The target is an LTXXQ motif family protein from Alphaproteobacteria, possibly a single domain of it: MTRSPERQALLFRMEEARRQTQRQLDMIDRQITAKMTALVPSLGRRRSGYRRGKPPAPEAFLARYRSSLAAITAERQPEIDALARKLTRQEAAIAAFQARPEFNASARGPERECRHHRRERSAP

The starting binder is an antibody Fv, with heavy chain (HC) and light chain (LC) each numbered sequentially: VH: QVQLLESGGGLVQPGGSLRLSCAASGFDFSSYDMSWVRQAPGKGLEWVSGIEKGSGSTYYADSVKGRFTISRDNSKNTLYLQMNSLRAEDTAVYYCARIYSYKVLGYAIDYWGQGTLVTVSS VL: QSVLTQPPSASGTPGQRVTISCSGSSSNIDFYGASWYQQLPGTAPKLLIYKGDTRASGVPDRFSGSKSGTSASLAISGLQSEDEADYYCSAKDFFTRLWVFGGGTKLTVL

Co-folded model of the target and the binder:
């Protein structure tokens, strides 16, 4: 009879698919973070004469960190880009689905063919 | 459709307290870092505070540290800002902000609420 | 309480290209890139650009971002009257994990 519960169930599945894409991006971010965390001790050392236990100049450490992050990210960039595009499409599809009159209105059925209005008959 | 709806603003005297709320809908709230950003009348945007997804780690601008407390309730999809020891310079519109937070995709505030006005005046 | 540095104003005529600069540091703009926001009068800000050069969904391609070292730029080509707004850059700091905004640029379309 009413399509509202079925349309809400479809919306829920669309949102679940979007959340799965988001989790895949989260996983890649965690993997890159783990690789960077493992590199931190080696990024803190300077080759020439730097004593162990003494921090490097902040700019030098940051430059090495950024360079390593860029290289590791570049290896995963095609996968990241594909997932980001997929997420954008999923968000757009959800927004379009929620904007349709059928989703927002409750007065469906024969009255639409012969009538007339959204009043009352919009009952859920 | 992502919605962020702030509430709890109003008029308060210096030294007073307010608690702001931000009701979130249309997305998986627990999957996003959240922030408060404020704008004094006729002035620019100032980041106030942030809270991470997962760990719940919190961060504060120096101007509010020790006076403001950000928190979230993932079961209610709600972000909070407890503001204590309010000063005239805290007068602003306060925006709830969703942060897209990935090292490989960058960092951005991808959705903003409409804002709630806080006026601190004697 | 560092802030990013923007010019307080910019102007152009319809059809022109305008550029708004944003200066930061090695730990913020140089590291994560800037994000850019448009604020039309009486409205909440809207995301235009993130990661320095990536356009947000639904943003016209006449808006573009770039960065060079610790500086970022927002360019608006084919300037239109509806582009008259305040523009803010923002970035996250690697060390402090705090966000900072620029002071904003009021763009006037002549």
């Amino acid at each position: 009879m009413t399509r509202s519960p079925e349309r809400q169930a479809l919306l829920f599945r669309m949102e679940e698919a979007r959340r799965q894409t988001q989790r895949q991006l989260d996983m890649i971010d965690r993997q890159i973070t783990a690789k960077m965390t493992a590199l931190v001790p080696s990024l803190g050392r300077r080759r020439s004469g730097y004593r162990r236990g003494k921090p490097p100049a902040p700019e030098a450490f940051l430059a090495r960190y950024r360079s390593s992050l860029a290289a590791i990210t570049a290896e995963r960039q095609p996968e990241i880009d594909a997932l980001a595009r997929k997420l954008t499409r999923q968000e757009a599809a959800i927004a379009a689905f929620q904007a349709r009159p059928e989703f927002n209105a409750s007065a469906r059925g024969p009255e639409r063919e012969c009538r007339h209005h959204r009043r009352e008959r919009s009952a859920p | 459709q992502v919605q962020l709806l702030e509430s709890g603003g109003g008029l308060v005297q210096p030294g007073g307290s307010l608690r702001l709320s931000c009701a979130a809908s249309g997305f998986d709230f627990s999957s996003y870092d959240m922030s408060w950003v404020r704008q004094a009348p006729g002035k620019g945007l100032e980041w106030v505070s942030g809270i991470e997804k997962g760990s719940g780690s919190t961060y504060y601008a120096d101007s509010v540290k020790g006076r403001f407390t950000i928190s979230r309730d993932n079961s209610k999809n709600t972000l909070y800002l407890q503001m204590n020891s309010l000063r005239a310079e805290d007068t602003a519109v306060y925006y709830c902000a969703r942060i897209y937070s990935y090292k490989v995709l960058g960092y951005a505030i991808d959705y903003w609420g409409q804002g709630t006005l806080v006026t601190v005046s004697s | 309480q560092s802030v990013l540095t923007q010019p307080p104003s910019a102007s152009g005529t319809p059809g022109q290209r305008v550029t708004i600069s944003c200066s930061g540091s090695s730990s913020n703009i140089d590291f994560y890139g800037a994000s850019w926001y448009q604020q039309l009068p009486g409205t909440a800000p809207k995301l235009l650009i993130y990661k320095g050069d990536t356009r947000a969904s639904g943003v016209p391609d006449r808006f573009s971002g770039s960065k060079s070292g610790t500086s970022a730029s927002l360019a608006i080509s084919g300037l239109q009257s509806e582009d008259e707004a305040d523009y803010y850059c923002s970035a996250k700091d690697f060390f402090t994990r705090l966000w900072v905004f620029g002071g904003g640029t009021k763009l006037t379309v002549l």

The site is helical. CDR-H3 meets target Gln22, Leu25, Asp26, Asp29, Ile32, Thr73 and Ile80, while CDR-L1 and CDR-L3 meet Phe61, Leu62, Tyr65 and Arg66. Residues marked HC or LC are the binder's, and the rest are the target's. Each mutant is compared with the parent, the best design so far. All structures and binding effects here are computed, not measured.

## LC position 94

What does LC F94I do in CDR-L3?

Result: It is predicted to impair binding. LC Phe94 lies against Phe61, Leu62 and Tyr65, a patch suited to an aromatic ring. The mutant cannot be placed reliably, so its contacts are unknown.

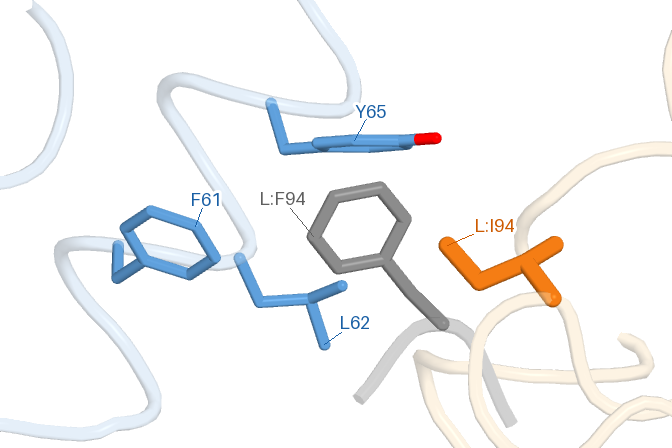
LC F94I near Phe61, Leu62 and Tyr65, with the old side chain gray, the new one orange and target residues blue. Only one of the repeated predictions is pictured each time, with dashes for its possible hydrogen bonds; the text goes by what most predictions agree on, which may be fewer bonds.

## LC position 56

Does LC A56P, in CDR-L2, matter?

Result: The ranking is essentially unchanged. Neither alanine nor proline makes lasting contact with the target, and the parent stays.

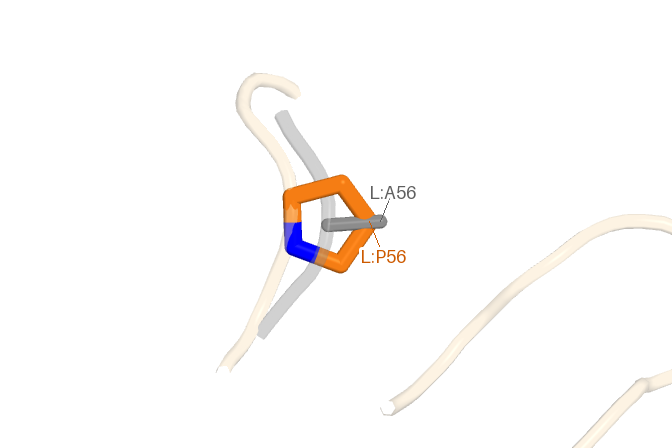
LC A56P, with the old binder overlaid on the new pose and no target residue close enough to draw.

## HC position 105

How does HC L105M fare in CDR-H3?

Result: The calculation is indifferent. Leucine touches Leu25, whereas methionine touches Ile80, trading one hydrophobic partner for another. Contacts from HC Tyr102 to Gln22 and LC Phe95 to Phe61 also lapse. Leucine stays.

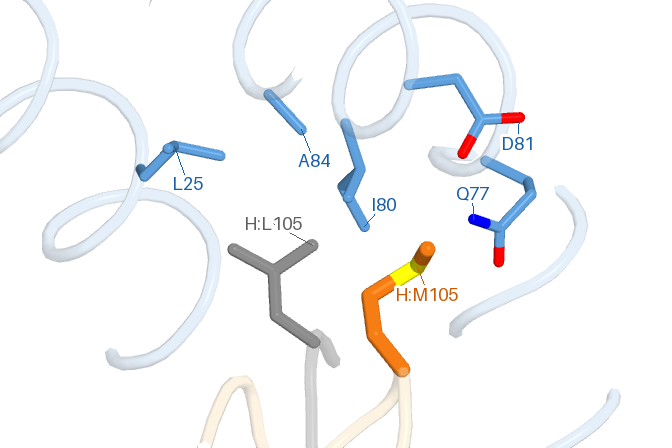
HC L105M near Leu25, Ile80 and Ala84.

## HC position 102

What follows from HC Y102V?

Result: Predicted binding is about the same. Tyrosine hydrogen-bonds to Gln22 and Asp26 and touches Asp29, while valine only rests against Leu25. The backbone hydrogen bond from HC Lys103 to Asp29 also goes, but a new salt bridge between HC Asp28 and Arg18 may compensate. The mutation is not kept.

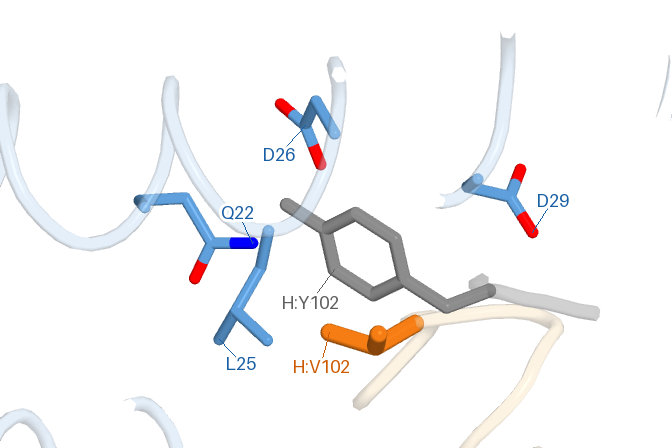
HC Y102V near Gln22, Leu25, Asp26 and Asp29.

## HC position 103

What happens with HC K103I?

Result: The mutant is predicted to bind far more tightly and becomes the parent. Lysine's only contact is a backbone hydrogen bond to Asp29. Isoleucine keeps it and adds packing against Ile32, Met36 and Leu69.

The binder repositions, losing the HC Tyr102 packing with Gln22 and the LC Asp30 salt bridge to Arg66. Covering hydrophobic surface with a nonpolar side chain probably outweighs both losses.

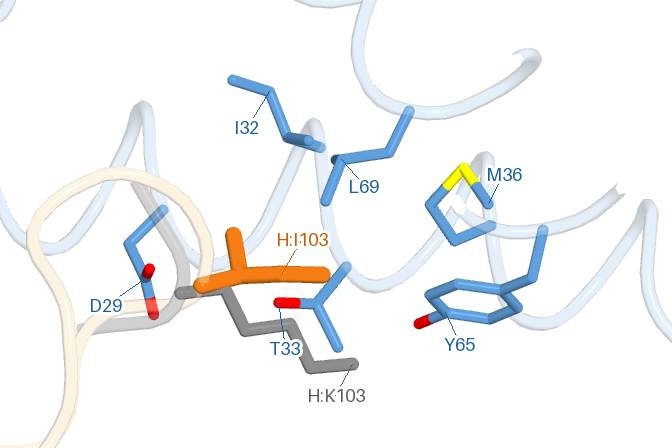
HC K103I near Asp29, Ile32, Met36 and Leu69.

## LC position 95

How does LC F95L compare?

Result: It is strongly disfavored by the calculation. Phenylalanine spans Pro58, Phe61 and Leu62, but leucine only grazes Pro58, suggesting that it is too small for this surface. As the binder moves, LC Asp30 swaps its backbone hydrogen bond to Arg66 for a salt bridge.

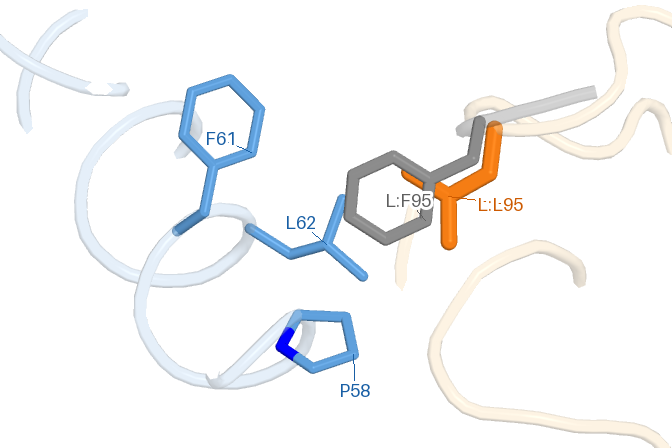
LC F95L near Pro58, Phe61 and Leu62.

## HC positions 100 and 102

What does the pair HC Y100R+Y102H do?

Result: It is predicted to improve binding, and both mutations enter the parent. HC Tyr100 touches Pro124, whereas arginine finds no stable partner. HC His102 retains tyrosine's packing with Leu25, Asp26 and Asp29 and its hydrogen bond to Asp26, but bonds to the Leu25 backbone instead of Gln22.

In the adjusted pose, HC Leu105 moves from Ile80 to Leu87 and LC Asp30 regains its salt bridge, while HC Val104 leaves Thr73 and LC Phe95 leaves Phe61. The compact polar ring may fit well, but neither mutation can be credited alone.

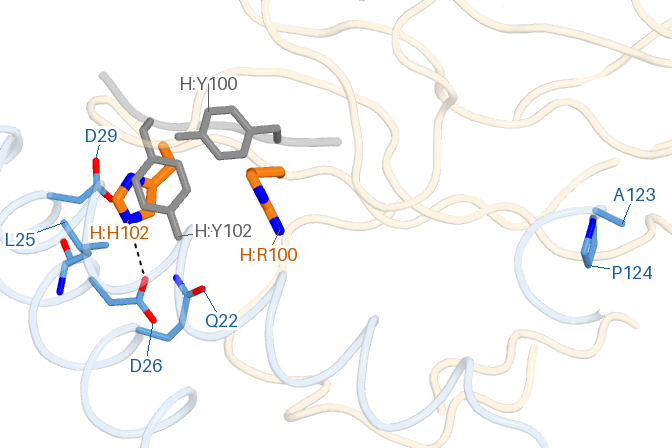
HC Y100R+Y102H with Gln22, Leu25, Asp26, Asp29 and Pro124.

## HC position 52

Does the charge reversal HC E52K, in CDR-H2, make a difference?

Result: The mutant ranks level with the parent, which stays. The binder settles differently, but neither side chain consistently reaches the target.

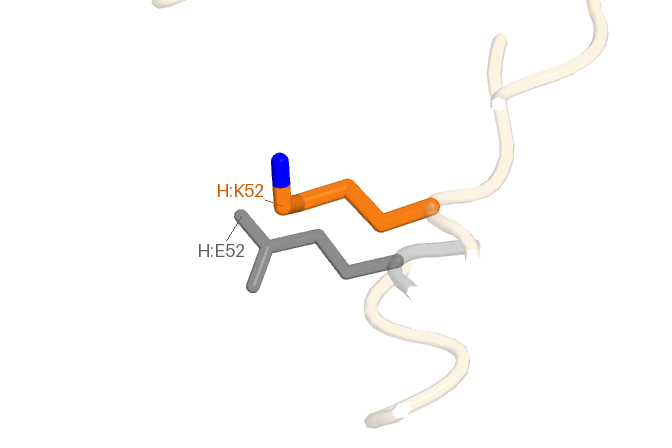
HC E52K, with no target residue close enough to draw.

## LC position 30

What does LC D30E do in CDR-L1?

Result: Predicted binding hardly changes, so aspartate stays. It holds Arg66 through a salt bridge and a backbone hydrogen bond, whereas the longer glutamate only brushes it. These bonds may contribute little overall.

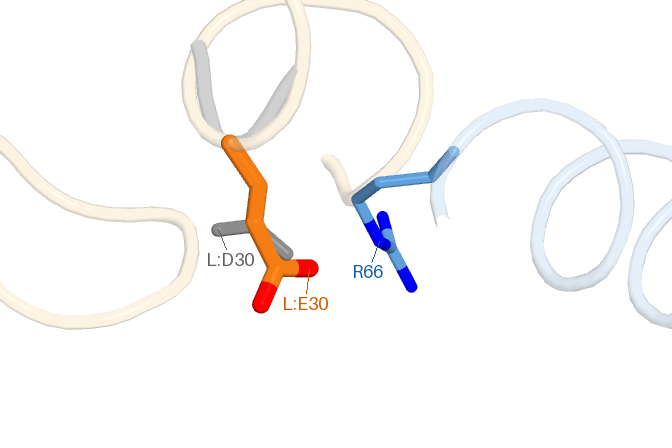
LC D30E near Arg66.

## LC position 94 again

How does LC F94V fare?

Result: The mutant ranks far worse. Valine keeps Leu62 but loses phenylalanine's contacts with Phe61 and Tyr65. Together with the isoleucine mutant, this suggests that smaller, branched side chains cannot replace the ring.

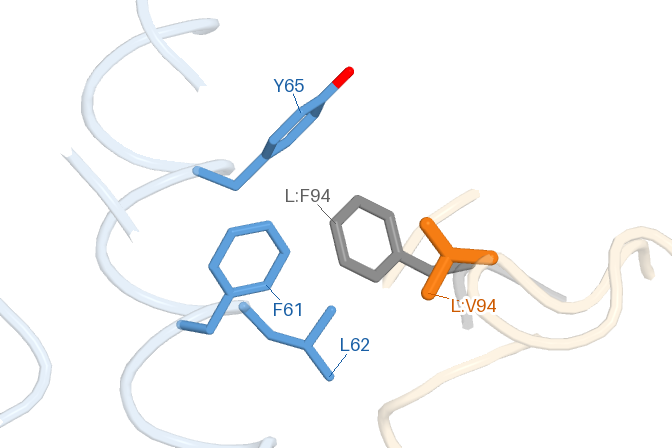
LC F94V near Phe61, Leu62 and Tyr65.

## LC position 31

What is the effect of LC F31D?

Result: It is predicted to bind more weakly. Phenylalanine lies against Leu62, Tyr65 and Arg66, while aspartate offers only a salt bridge to Arg66. HC His102 also loses its bond to the Leu25 backbone. The charge pair apparently cannot repay the lost packing.

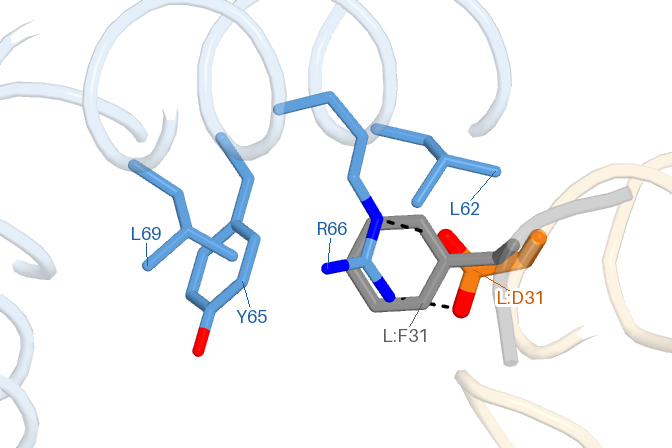
LC F31D near Leu62, Tyr65 and Arg66.

## HC position 101 and LC position 31

What about HC S101K+LC F31D?

Result: The pair is predicted to impair binding severely. LC Asp31 again trades packing for the Arg66 salt bridge. HC Ser101 skims Asp29, lysine makes no lasting contact, and HC Leu105 loses Leu87. The drop exceeds that of LC F31D alone, so lysine probably adds a cost, though the contacts do not fully explain it.

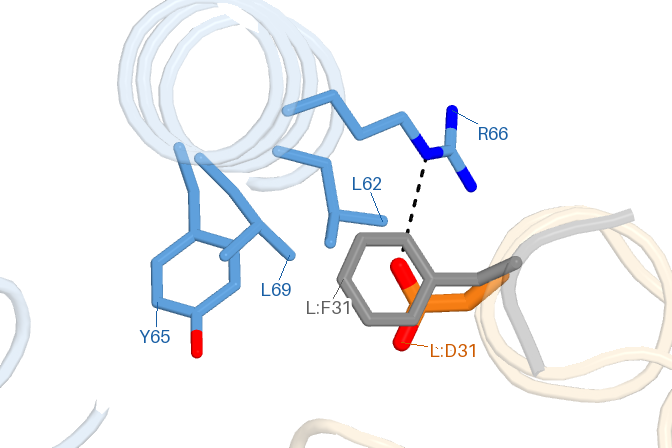
LC F31D in the double mutant, near Leu62, Tyr65 and Arg66.

## LC positions 26 and 95

How does LC S26L+F95A compare?

Result: The calculation strongly disfavors it. LC Ser26 grazes Leu62, while leucine rests against Glu59. Alanine loses the contacts of LC Phe95 with Pro58 and Leu62, and the binder moves. Losing the ring is a plausible cause, given LC F95L, but this pair does not isolate it.

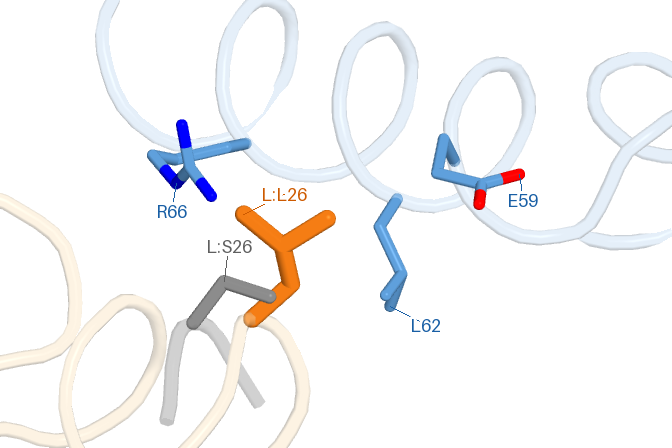
LC S26L near Glu59, Leu62 and Arg66.

## HC position 104

What does HC V104I do?

Result: The mutant ranks better and becomes the parent. Isoleucine keeps valine's contacts with Leu25 and Ile80 and also reaches Ile28. Its extra carbon probably fills this hydrophobic patch more fully, although LC Phe95 loses Leu62.

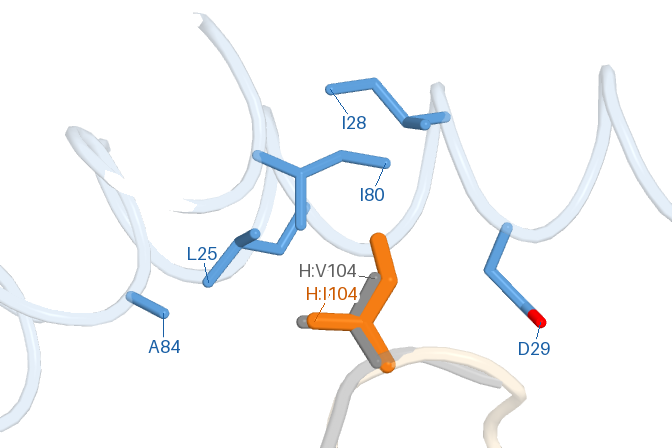
HC V104I near Leu25, Ile28 and Ile80.

## What this target wants

The best design carries HC Y100R+Y102H+K103I+V104I and ranks far better than the start, with a confidently modelled interface: VH: QVQLLESGGGLVQPGGSLRLSCAASGFDFSSYDMSWVRQAPGKGLEWVSGIEKGSGSTYYADSVKGRFTISRDNSKNTLYLQMNSLRAEDTAVYYCARIRSHIILGYAIDYWGQGTLVTVSS VL: QSVLTQPPSASGTPGQRVTISCSGSSSNIDFYGASWYQQLPGTAPKLLIYKGDTRASGVPDRFSGSKSGTSASLAISGLQSEDEADYYCSAKDFFTRLWVFGGGTKLTVL

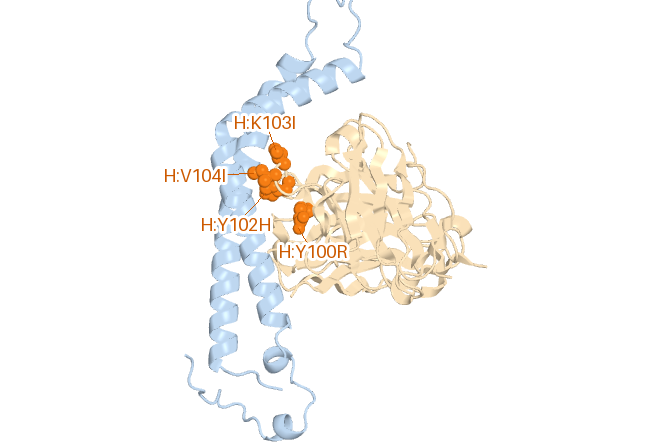
The final complex, with the target pale blue, the binder pale orange and side chains that differ from the start as orange spheres.

The predictions favor aliphatic side chains in CDR-H3: HC Ile103 against Ile32 and Leu69, HC Ile104 against Leu25, Ile28 and Ile80, and HC Leu105 against Leu25 and Leu87. Beside them, HC His102 hydrogen-bonds to Asp26 and the Leu25 backbone, though its benefit is seen only together with HC Arg100.

They also favor keeping phenylalanine at LC positions 31, 94 and 95, which together cover Pro58, Phe61, Leu62, Tyr65 and Arg66. Avoid shrinking these rings, trading their packing for a salt bridge, or placing lysine at HC position 103 and probably 101. The mutations tried at LC positions 30 and 56 and HC position 52 make little predicted difference.